A phenylalanine sits on a short helix of our target, a bacterial Nudix hydrolase domain-containing protein, and offers its ring to a 92-residue minibinder. Nobody has measured binding here: every structure and outcome comes from a structure prediction model.

The target: MTDKTSAGVLLFRRTNGETIEVLLGHMGGPFFARKDDGAWSIPKGEYEPELEDARAAASREFHEELGLFVPPGDWIPLGDVRYGSGRGKKTLTVWAVESDLDLTDMVPGTFEMEWPPRSGKQATFPEIDRADWFDLATAQQKLGTGQRPYLERLREHLAQA

The starting binder: MKHIIINESYKVKPSQTRFFYQFMREAKRMLDLQFGAADAKIEVNKEKETATAILKVDIPDQYVDILLNDVNDFKEFAKFFFPDARIEVEVQ

Predicted starting complex, target first:
């Protein structure tokens, strides 16, 4: 089985009682250092579905990427987005959780790579180098295009309420 | 939906192989973020000092121009690390 699965949590909050904002993380590392639009992601990560359910993985990856726990609240399923052609490619599954989160104590997970190029030096980079709240219109521009369906699904869910 | 095939070739010395795999992982992160998931097939030939990558992604028609611009940016980035990089895009 060559399928890959990822799971994530899209936090959202209401500001001034009416404006919906979502929490996104900016991708770290030198490939993304000069990018802004399209370089933000829902906190997410890969998991092995035979060993861990998707909701547990989403919670674990949120903590690994931000150093903060998903706050208590109802988990709203936003479903799957499937990528690639043919059978069994990749699936991202996302839940929304309504909560405000203080980002002051954020401690992102890290990775290493050689940097500068051809230097022989290993450098450490945050997986997510910053996080912020964006209203839905702004989030549309910040978020990688493959994840944009989750903003519409959140909007549709909230309109039913 | 468009089928996109990105064909890449690099000149990679045996001493650069570890960095090349790190580089390809980061390139894949960029494609995954922007367009979901991509199939990637990477082959390194240490004797010939070459590496090839074939990346395949399916995207909605309206995003093709965004992908092509991102690939052009990636070409410049790739040549900074691997000056002999050749990256070609096929849209089906």
């Amino acid at each position: 089985m060559t399928d890959k699965t990822s799971a994530g949590v899209l936090l959202f909050r209401r500001t001034n009682g009416e404006t919906i904002e979502v929490l996104l993380g900016h991708m770290g590392g030198p490939f993304f250092a000069r990018k802004d639009d399209g370089a933000w992601s829902i906190p997410k990560g890969e998991y092995e579905p035979e060993l861990e359910d998707a909701r547990a993985a989403a919670s674990r990856e949120f903590h690994e990427e931000l150093g903060l726990f998903v706050p208590p609240g109802d988990w709203i399923p936003l479903g799957d987005v499937r990528y690639g052609s043919g059978r069994g490619k990749k699936t991202l599954t996302v839940w929304a959780v309504e909560s405000d989160l203080d980002l002051t104590d954020m401690v992102p997970g890290t990775f290493e790579m050689e940097w500068p190029p051809r230097s022989g030096k290993q450098a450490t980079f945050p997986e997510i180098d910053r996080a912020d709240w964006f209203d839905l219109a702004t989030a549309q521009q910040k978020l990688g295009t493959g994840q944009r369906p989750y903003l519409e699904r959140l909007r549709e869910h909230l309109a039913q309420a | 939906m468009k089928h996109i095939i990105i064909n890449e070739s690099y000149k990679v010395k045996p001493s650069q192989t570890r960095f090349f795999y790190q580089f390809m992982r980061e390139a894949k992160r960029m494609l995954d973020l922007q367009f979901g998931a991509a199939d990637a097939k990477i082959e390194v030939n240490k004797e010939k000092e070459t590496a090839t990558a074939i990346l395949k992604v399916d995207i909605p028609d309206q995003y093709v121009d965004i992908l092509l611009n991102d690939v052009n940016d990636f070409k410049e980035f790739a040549k900074f690390f691997f000056p002999d990089a050749r990256i070609e895009v096929e849209v089906q």

That ring is target Phe31, and binder Phe23, Glu26, Phe77 and Phe81 gather around it. The binder's first helix also reaches target Met27, Phe32 and Glu127. Each design mutates the parent, meaning the best binder so far.

The first design makes Gly36Ile in a binder loop, where the glycine only grazes target Tyr83. Upon this mutation, the complex is predicted to form about as readily as before, so the parent stays. The isoleucine rests against target Tyr83 and Lys90 and hydrogen bonds to the lysine through its backbone, but binder Asp58 loses contacts with target Ser85, perhaps cancelling the gain.

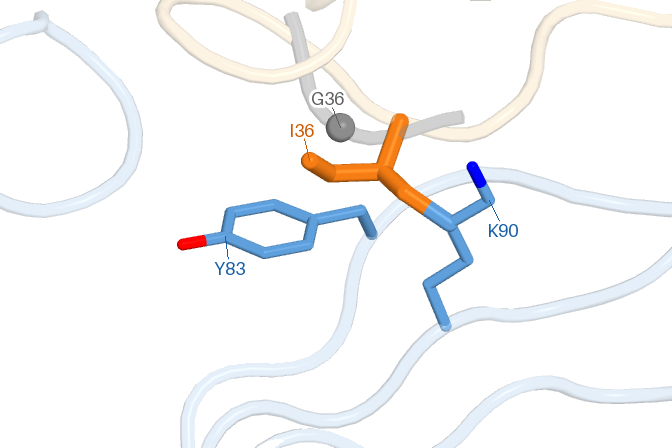
Gly36Ile with the old binder laid onto the new pose, the old residue in gray, the new in orange, and target Tyr83 and Lys90 in blue. These views use one predicted model apiece and draw its polar contacts as dashes; the text counts only contacts that most of the models share.

In Asp39Pro+Phe80Gly, the aspartate on strand 2 has no steady partner, while the phenylalanine on helix 2 meets target Pro117 and, through its backbone, Arg118. This variant behaves in the model as an improved binder and becomes the parent. Neither new residue holds a steady contact, though binder Gln22 now leans on target Glu114. The contacts don't explain the gain, and this design alone cannot credit either mutation.

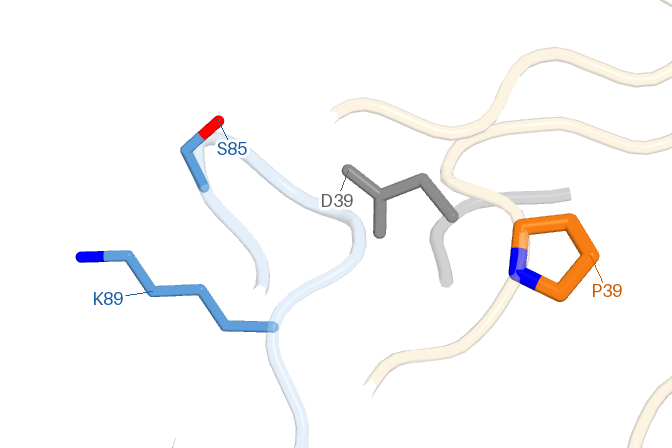
Asp39Pro, with target Ser85 and Lys89.

Ala37Leu enlarges a loop residue that brushes target Gly84, Gly88 and Lys90. The variant is predicted to bind about as tightly as the parent and is set aside. Leucine only skims target Tyr83, so it probably buries little extra surface.

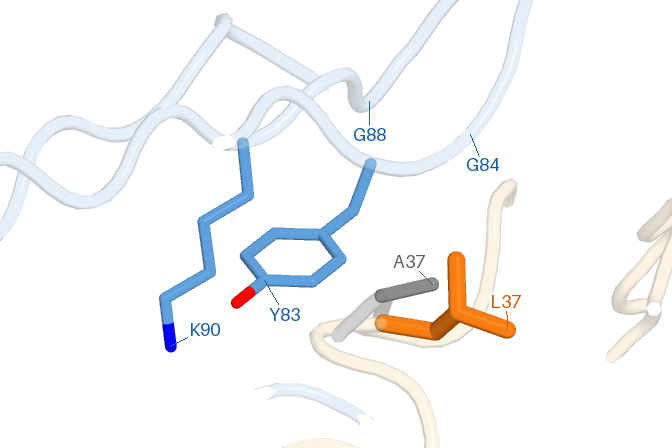
Ala37Leu, with target Tyr83, Gly84, Gly88 and Lys90.

Ile66Leu reshapes a helix 2 side chain lying against target Thr145. On this prediction, binding would be little different, and isoleucine stays. Leucine meets the same threonine, suggesting that either branching pattern fits.

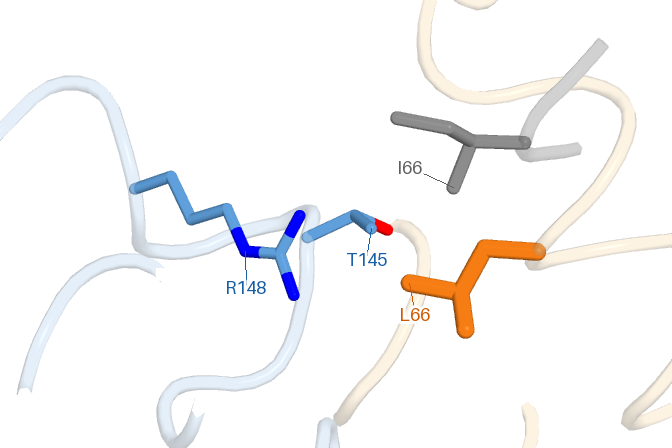
Ile66Leu beside target Thr145 and Arg148.

Ala40Thr changes a strand 2 residue in faint contact with target Gly88. The variant is expected to roughly equal the parent in binding and is not kept. Threonine reaches target Ser85, Arg87 and Gly88, probably too lightly to matter.

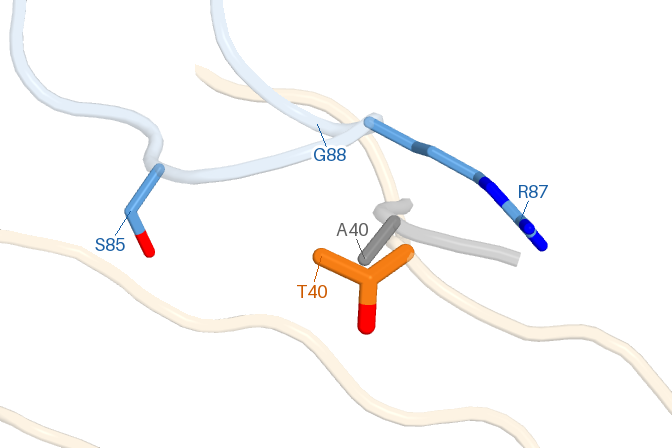
Ala40Thr near target Ser85, Arg87 and Gly88.

Gly36Trp+Ala40Phe replaces two lightly engaged residues, the glycine near target Tyr83 and Lys90 and the alanine near target Gly88. The pair seems not to matter for predicted binding, so the parent stands. Tryptophan settles on target Tyr83, phenylalanine makes only a glancing contact, and the binder shifts. A salt bridge forms between binder Lys28 and target Glu46 as one between binder Asp32 and target Lys44 breaks, plausibly an even trade.

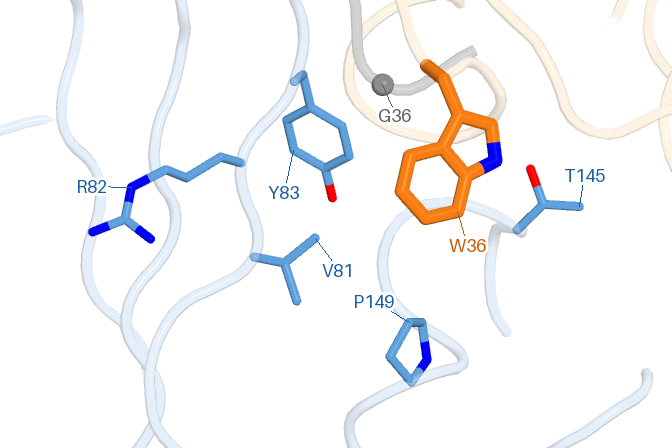
Gly36Trp with the old binder laid onto the new pose, among target Arg82, Tyr83, Thr145 and Pro149.

Ala40Met+Phe77Asn alters the same alanine along with a helix 2 ring that lies on target Phe31. With these mutations, the modelled complex forms far less readily. Methionine finds no steady partner, while asparagine hydrogen bonds to the backbone of target Phe31 and touches Phe32. Binder Met30 leaves target Phe31, and binder Arg29 loses its salt bridge to target Glu127. Lost aromatic packing is a likely cause, though the mutations are not separated here.

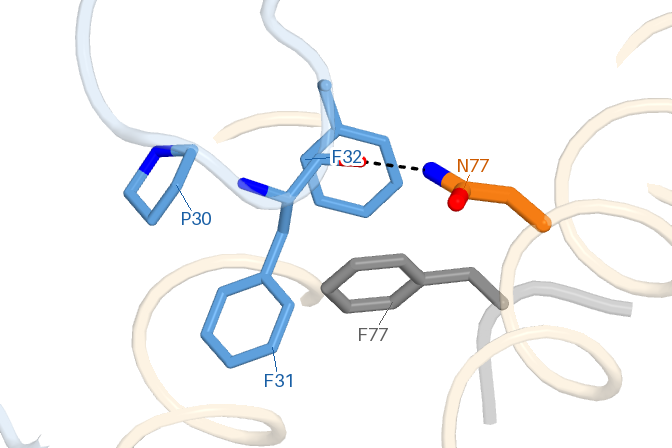
Phe77Asn, with target Pro30, Phe31 and Phe32.

Next comes Arg29Glu+Asp58Ser. The arginine, on helix 1, lies along target Met27 and Phe111, hydrogen bonds to the target backbone at Gly28 and Glu127, and pairs with the latter's charge. The aspartate, on strand 3, shares a backbone hydrogen bond with target Tyr83. The variant is modelled as a compromised binder and is dropped. Neither replacement keeps a steady contact, and the binder moves. Repulsion between the new glutamate and target Glu127 is plausible, but the serine may contribute.

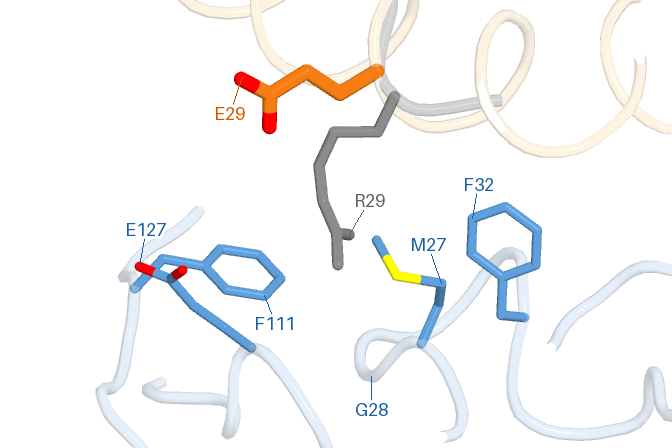
Arg29Glu, with target Met27, Gly28, Phe32, Phe111 and Glu127.

Phe77Glu, on its own, puts an acid in place of the ring on target Phe31. This variant is predicted to bind far less tightly than the parent. Glutamate forms a salt bridge with target Lys35, but the ring contact goes, and binder Met30 again parts from target Phe31. A charge pair, which competes with water, apparently cannot repay that hydrophobic packing.

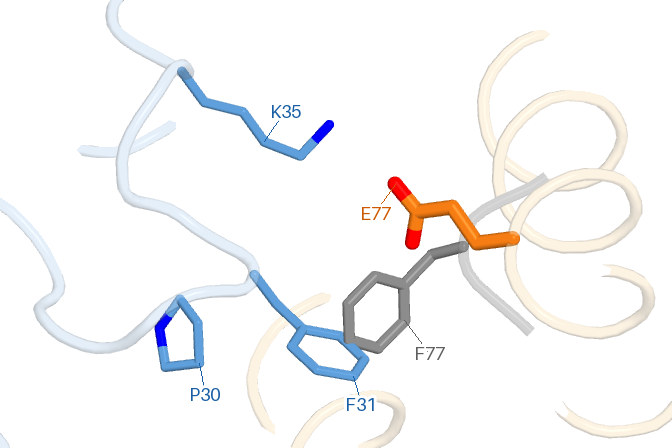
Phe77Glu, with target Pro30, Phe31 and Lys35.

Glu26Phe+Tyr63Asp changes a helix 1 glutamate resting on target Phe111 and Met113, and a helix 2 tyrosine that just reaches target Tyr83. On this prediction, the pair would make binding weaker. Phenylalanine keeps the glutamate's partners and adds target Phe31, while aspartate grazes target Thr145. Binder Phe19 and Gln22 lose contacts, so the ring may unsettle its helix, although either mutation could be responsible.

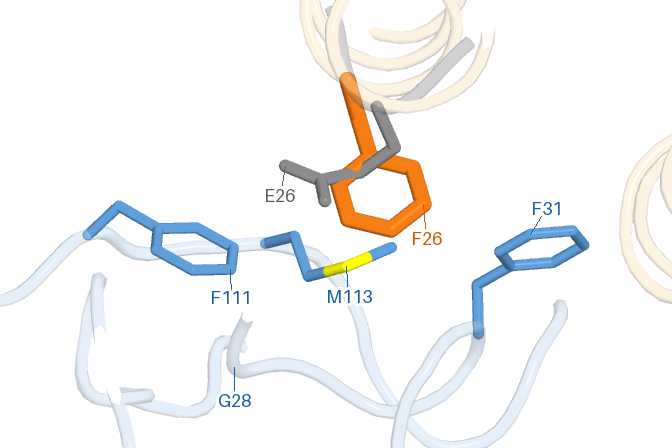
Glu26Phe among target Gly28, Phe31, Phe111 and Met113.

Arg25Lys preserves the charge of a helix 1 residue that brushes target Phe111. The variant is expected to bind about as well as the parent, which is retained. Lysine has no steady contact, and there was probably little to lose in this pose.

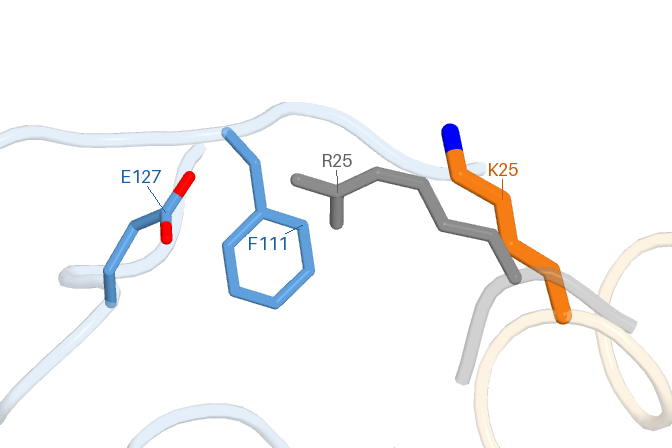
Arg25Lys, with target Phe111 and Glu127.

Leu33Trp enlarges a helix 1 residue nestled among target Phe32, Ala39, Ser41 and Gly144, with backbone hydrogen bonds to target Thr145 and Gly146. The mutation seems to hurt predicted binding. Tryptophan occupies much the same pocket and reaches target Met27 and Gly38, but those backbone bonds disappear. Its bulk may keep the helix from seating properly.

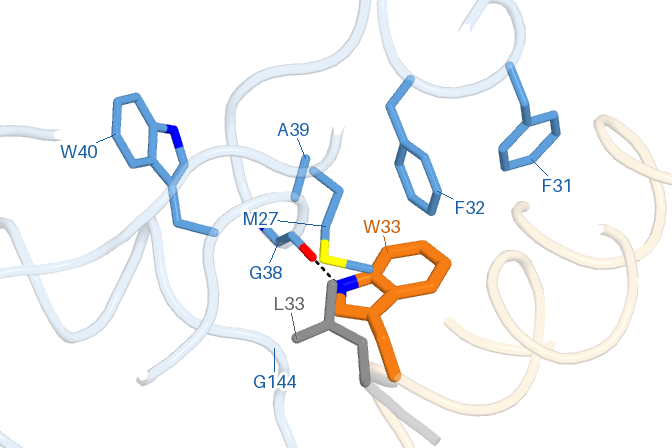
Leu33Trp among target Met27, Phe32, Gly38, Ala39 and Gly144.

Pro39Asp restores the starting residue where proline has no steady contact. Upon this mutation, the complex is predicted to form more readily, and the design becomes the parent. The aspartate now makes a salt bridge with target Arg87, a likely source of the gain. Only Phe80Gly separates this binder from the start, so that mutation evidently helps without the proline.

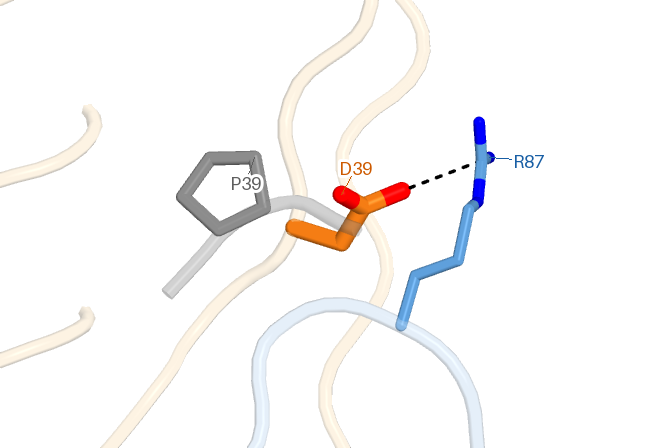
Pro39Asp beside target Arg87.

Phe35Ala trims a ring at the end of helix 1 that only skims target Tyr83, Thr145 and Gly146. In the model, this variant behaves as a greatly improved binder and takes over as parent. Alanine itself hardly reaches target Tyr83, but contacts rearrange along the helix: binder Arg25 pairs with target Glu127 and binder Glu26 regains target Phe111, while binder Phe23 leaves target Phe31. Removing a bulky, poorly engaged ring may let the helix sit better.

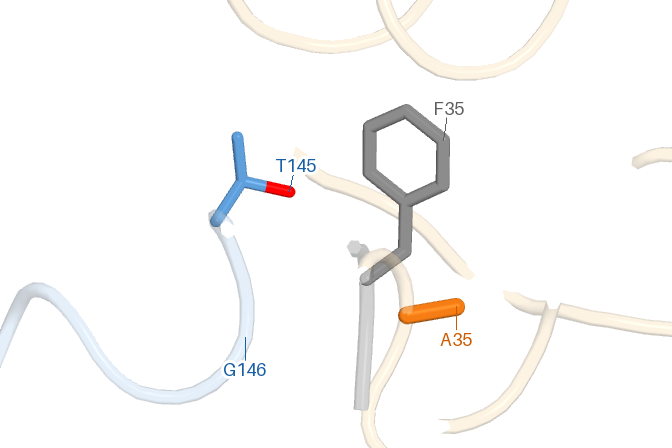
Phe35Ala, with target Thr145 and Gly146.

Leu33Asn puts an amide where leucine now touches target Met27, Phe32, Ala39, Ser41 and Gly144. The variant is computed to bind less tightly than the parent. Asparagine keeps target Met27 and hydrogen bonds to the backbone of target Gly38, but gives up the remaining packing. Taken with the tryptophan result, this suggests a pocket suited to a medium-sized hydrophobic side chain.

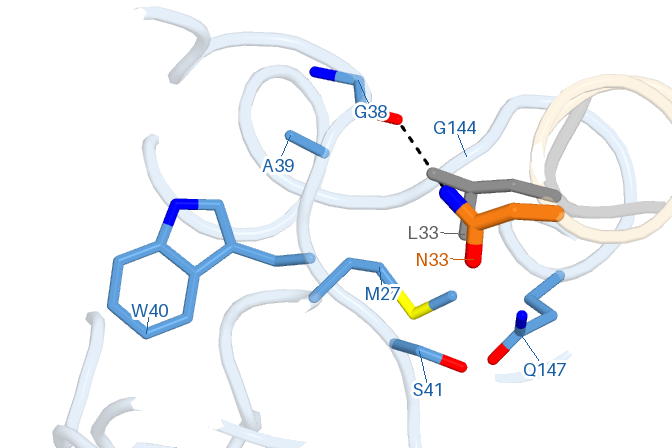
Leu33Asn among target Met27, Gly38, Ala39, Ser41 and Gly144.

Phe77Val shrinks the ring that, in this parent, spans target Pro30, Phe31 and Met113. On this prediction, binding would be weaker, so phenylalanine stays. Valine retains only target Phe31. Being hydrophobic is apparently not enough without the ring's reach.

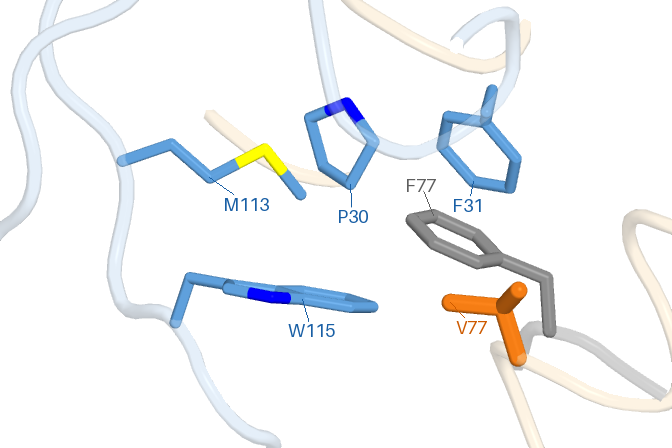
Phe77Val, with target Pro30, Phe31, Met113 and Trp115.

Phe19Trp widens a helix 1 ring lying on target Glu114 and Gly120. The variant is expected to roughly match the parent in binding and is not carried forward. Tryptophan keeps those partners and adds target Gln122, perhaps too peripheral a contact to count.

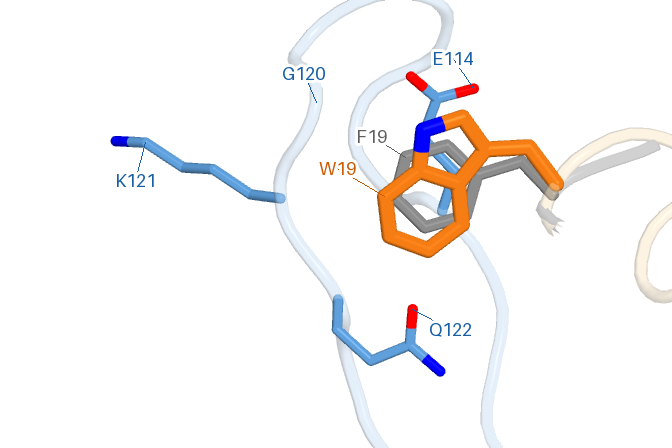
Phe19Trp, with target Glu114, Gly120, Lys121 and Gln122.

Gly36Leu adds a side chain where the loop glycine lightly meets target Tyr83, Lys90 and Gly146. The mutation seems to hurt predicted binding badly. Leucine presses against target Tyr83 and Gly146, but binder Phe19, Gln22 and Asp58 all lose contacts. Size alone is an unlikely explanation, since earlier parents tolerated isoleucine and, in a pair, tryptophan. The arrangement that follows Phe35Ala may depend more on glycine's smallness or backbone freedom.

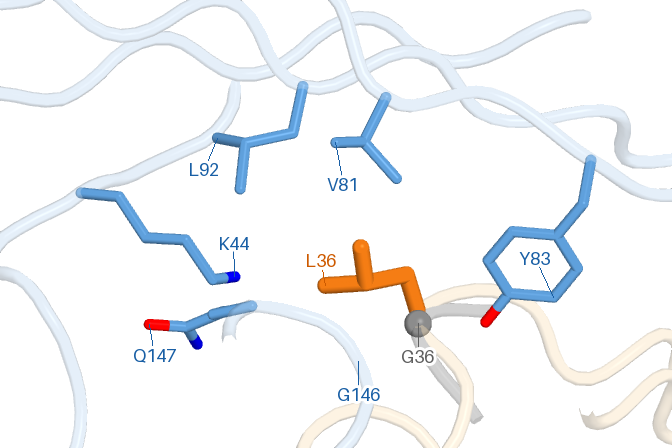
Gly36Leu among target Lys44, Tyr83, Leu92 and Gly146.

The best design overall is Phe35Ala+Phe80Gly, predicted to bind far better than the start and modelled with a confident interface.

Its sequence: MKHIIINESYKVKPSQTRFFYQFMREAKRMLDLQAGAADAKIEVNKEKETATAILKVDIPDQYVDILLNDVNDFKEFAKGFFPDARIEVEVQ

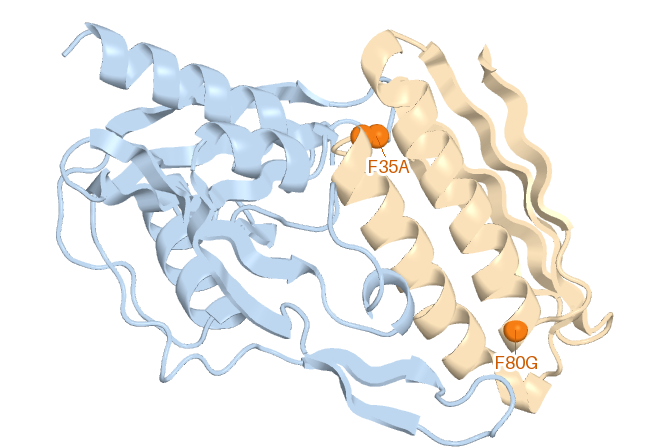
The whole final complex, with the target in pale blue, the binder in pale orange, and Phe35Ala and Phe80Gly marked as orange spheres.

What does this target want from a binder? The predictions favor hydrophobic side chains of well-matched size: a phenylalanine at binder position 77 to cover target Phe31 and its neighbours, and a leucine at 33 for the pocket lined by target Met27, Phe32 and Ala39. Around these they favor complementary charges, with binder Asp39 facing target Arg87 and binder Arg29 facing target Glu127, though the arginine was changed only in a pair. The final model also pairs binder Asp32 with target Lys44 and Lys90, and binder Asp70 and Asp73 with target Lys35, positions that no mutation tests.

The predictions also favor small residues at binder positions 35 and 80, and glycine at 36 once Ala35 is present. Extra bulk at 19 or 37 buys nothing evident. They argue against polar or smaller replacements at 77, an oversized or polar residue at 33, and probably a reversed charge at 29.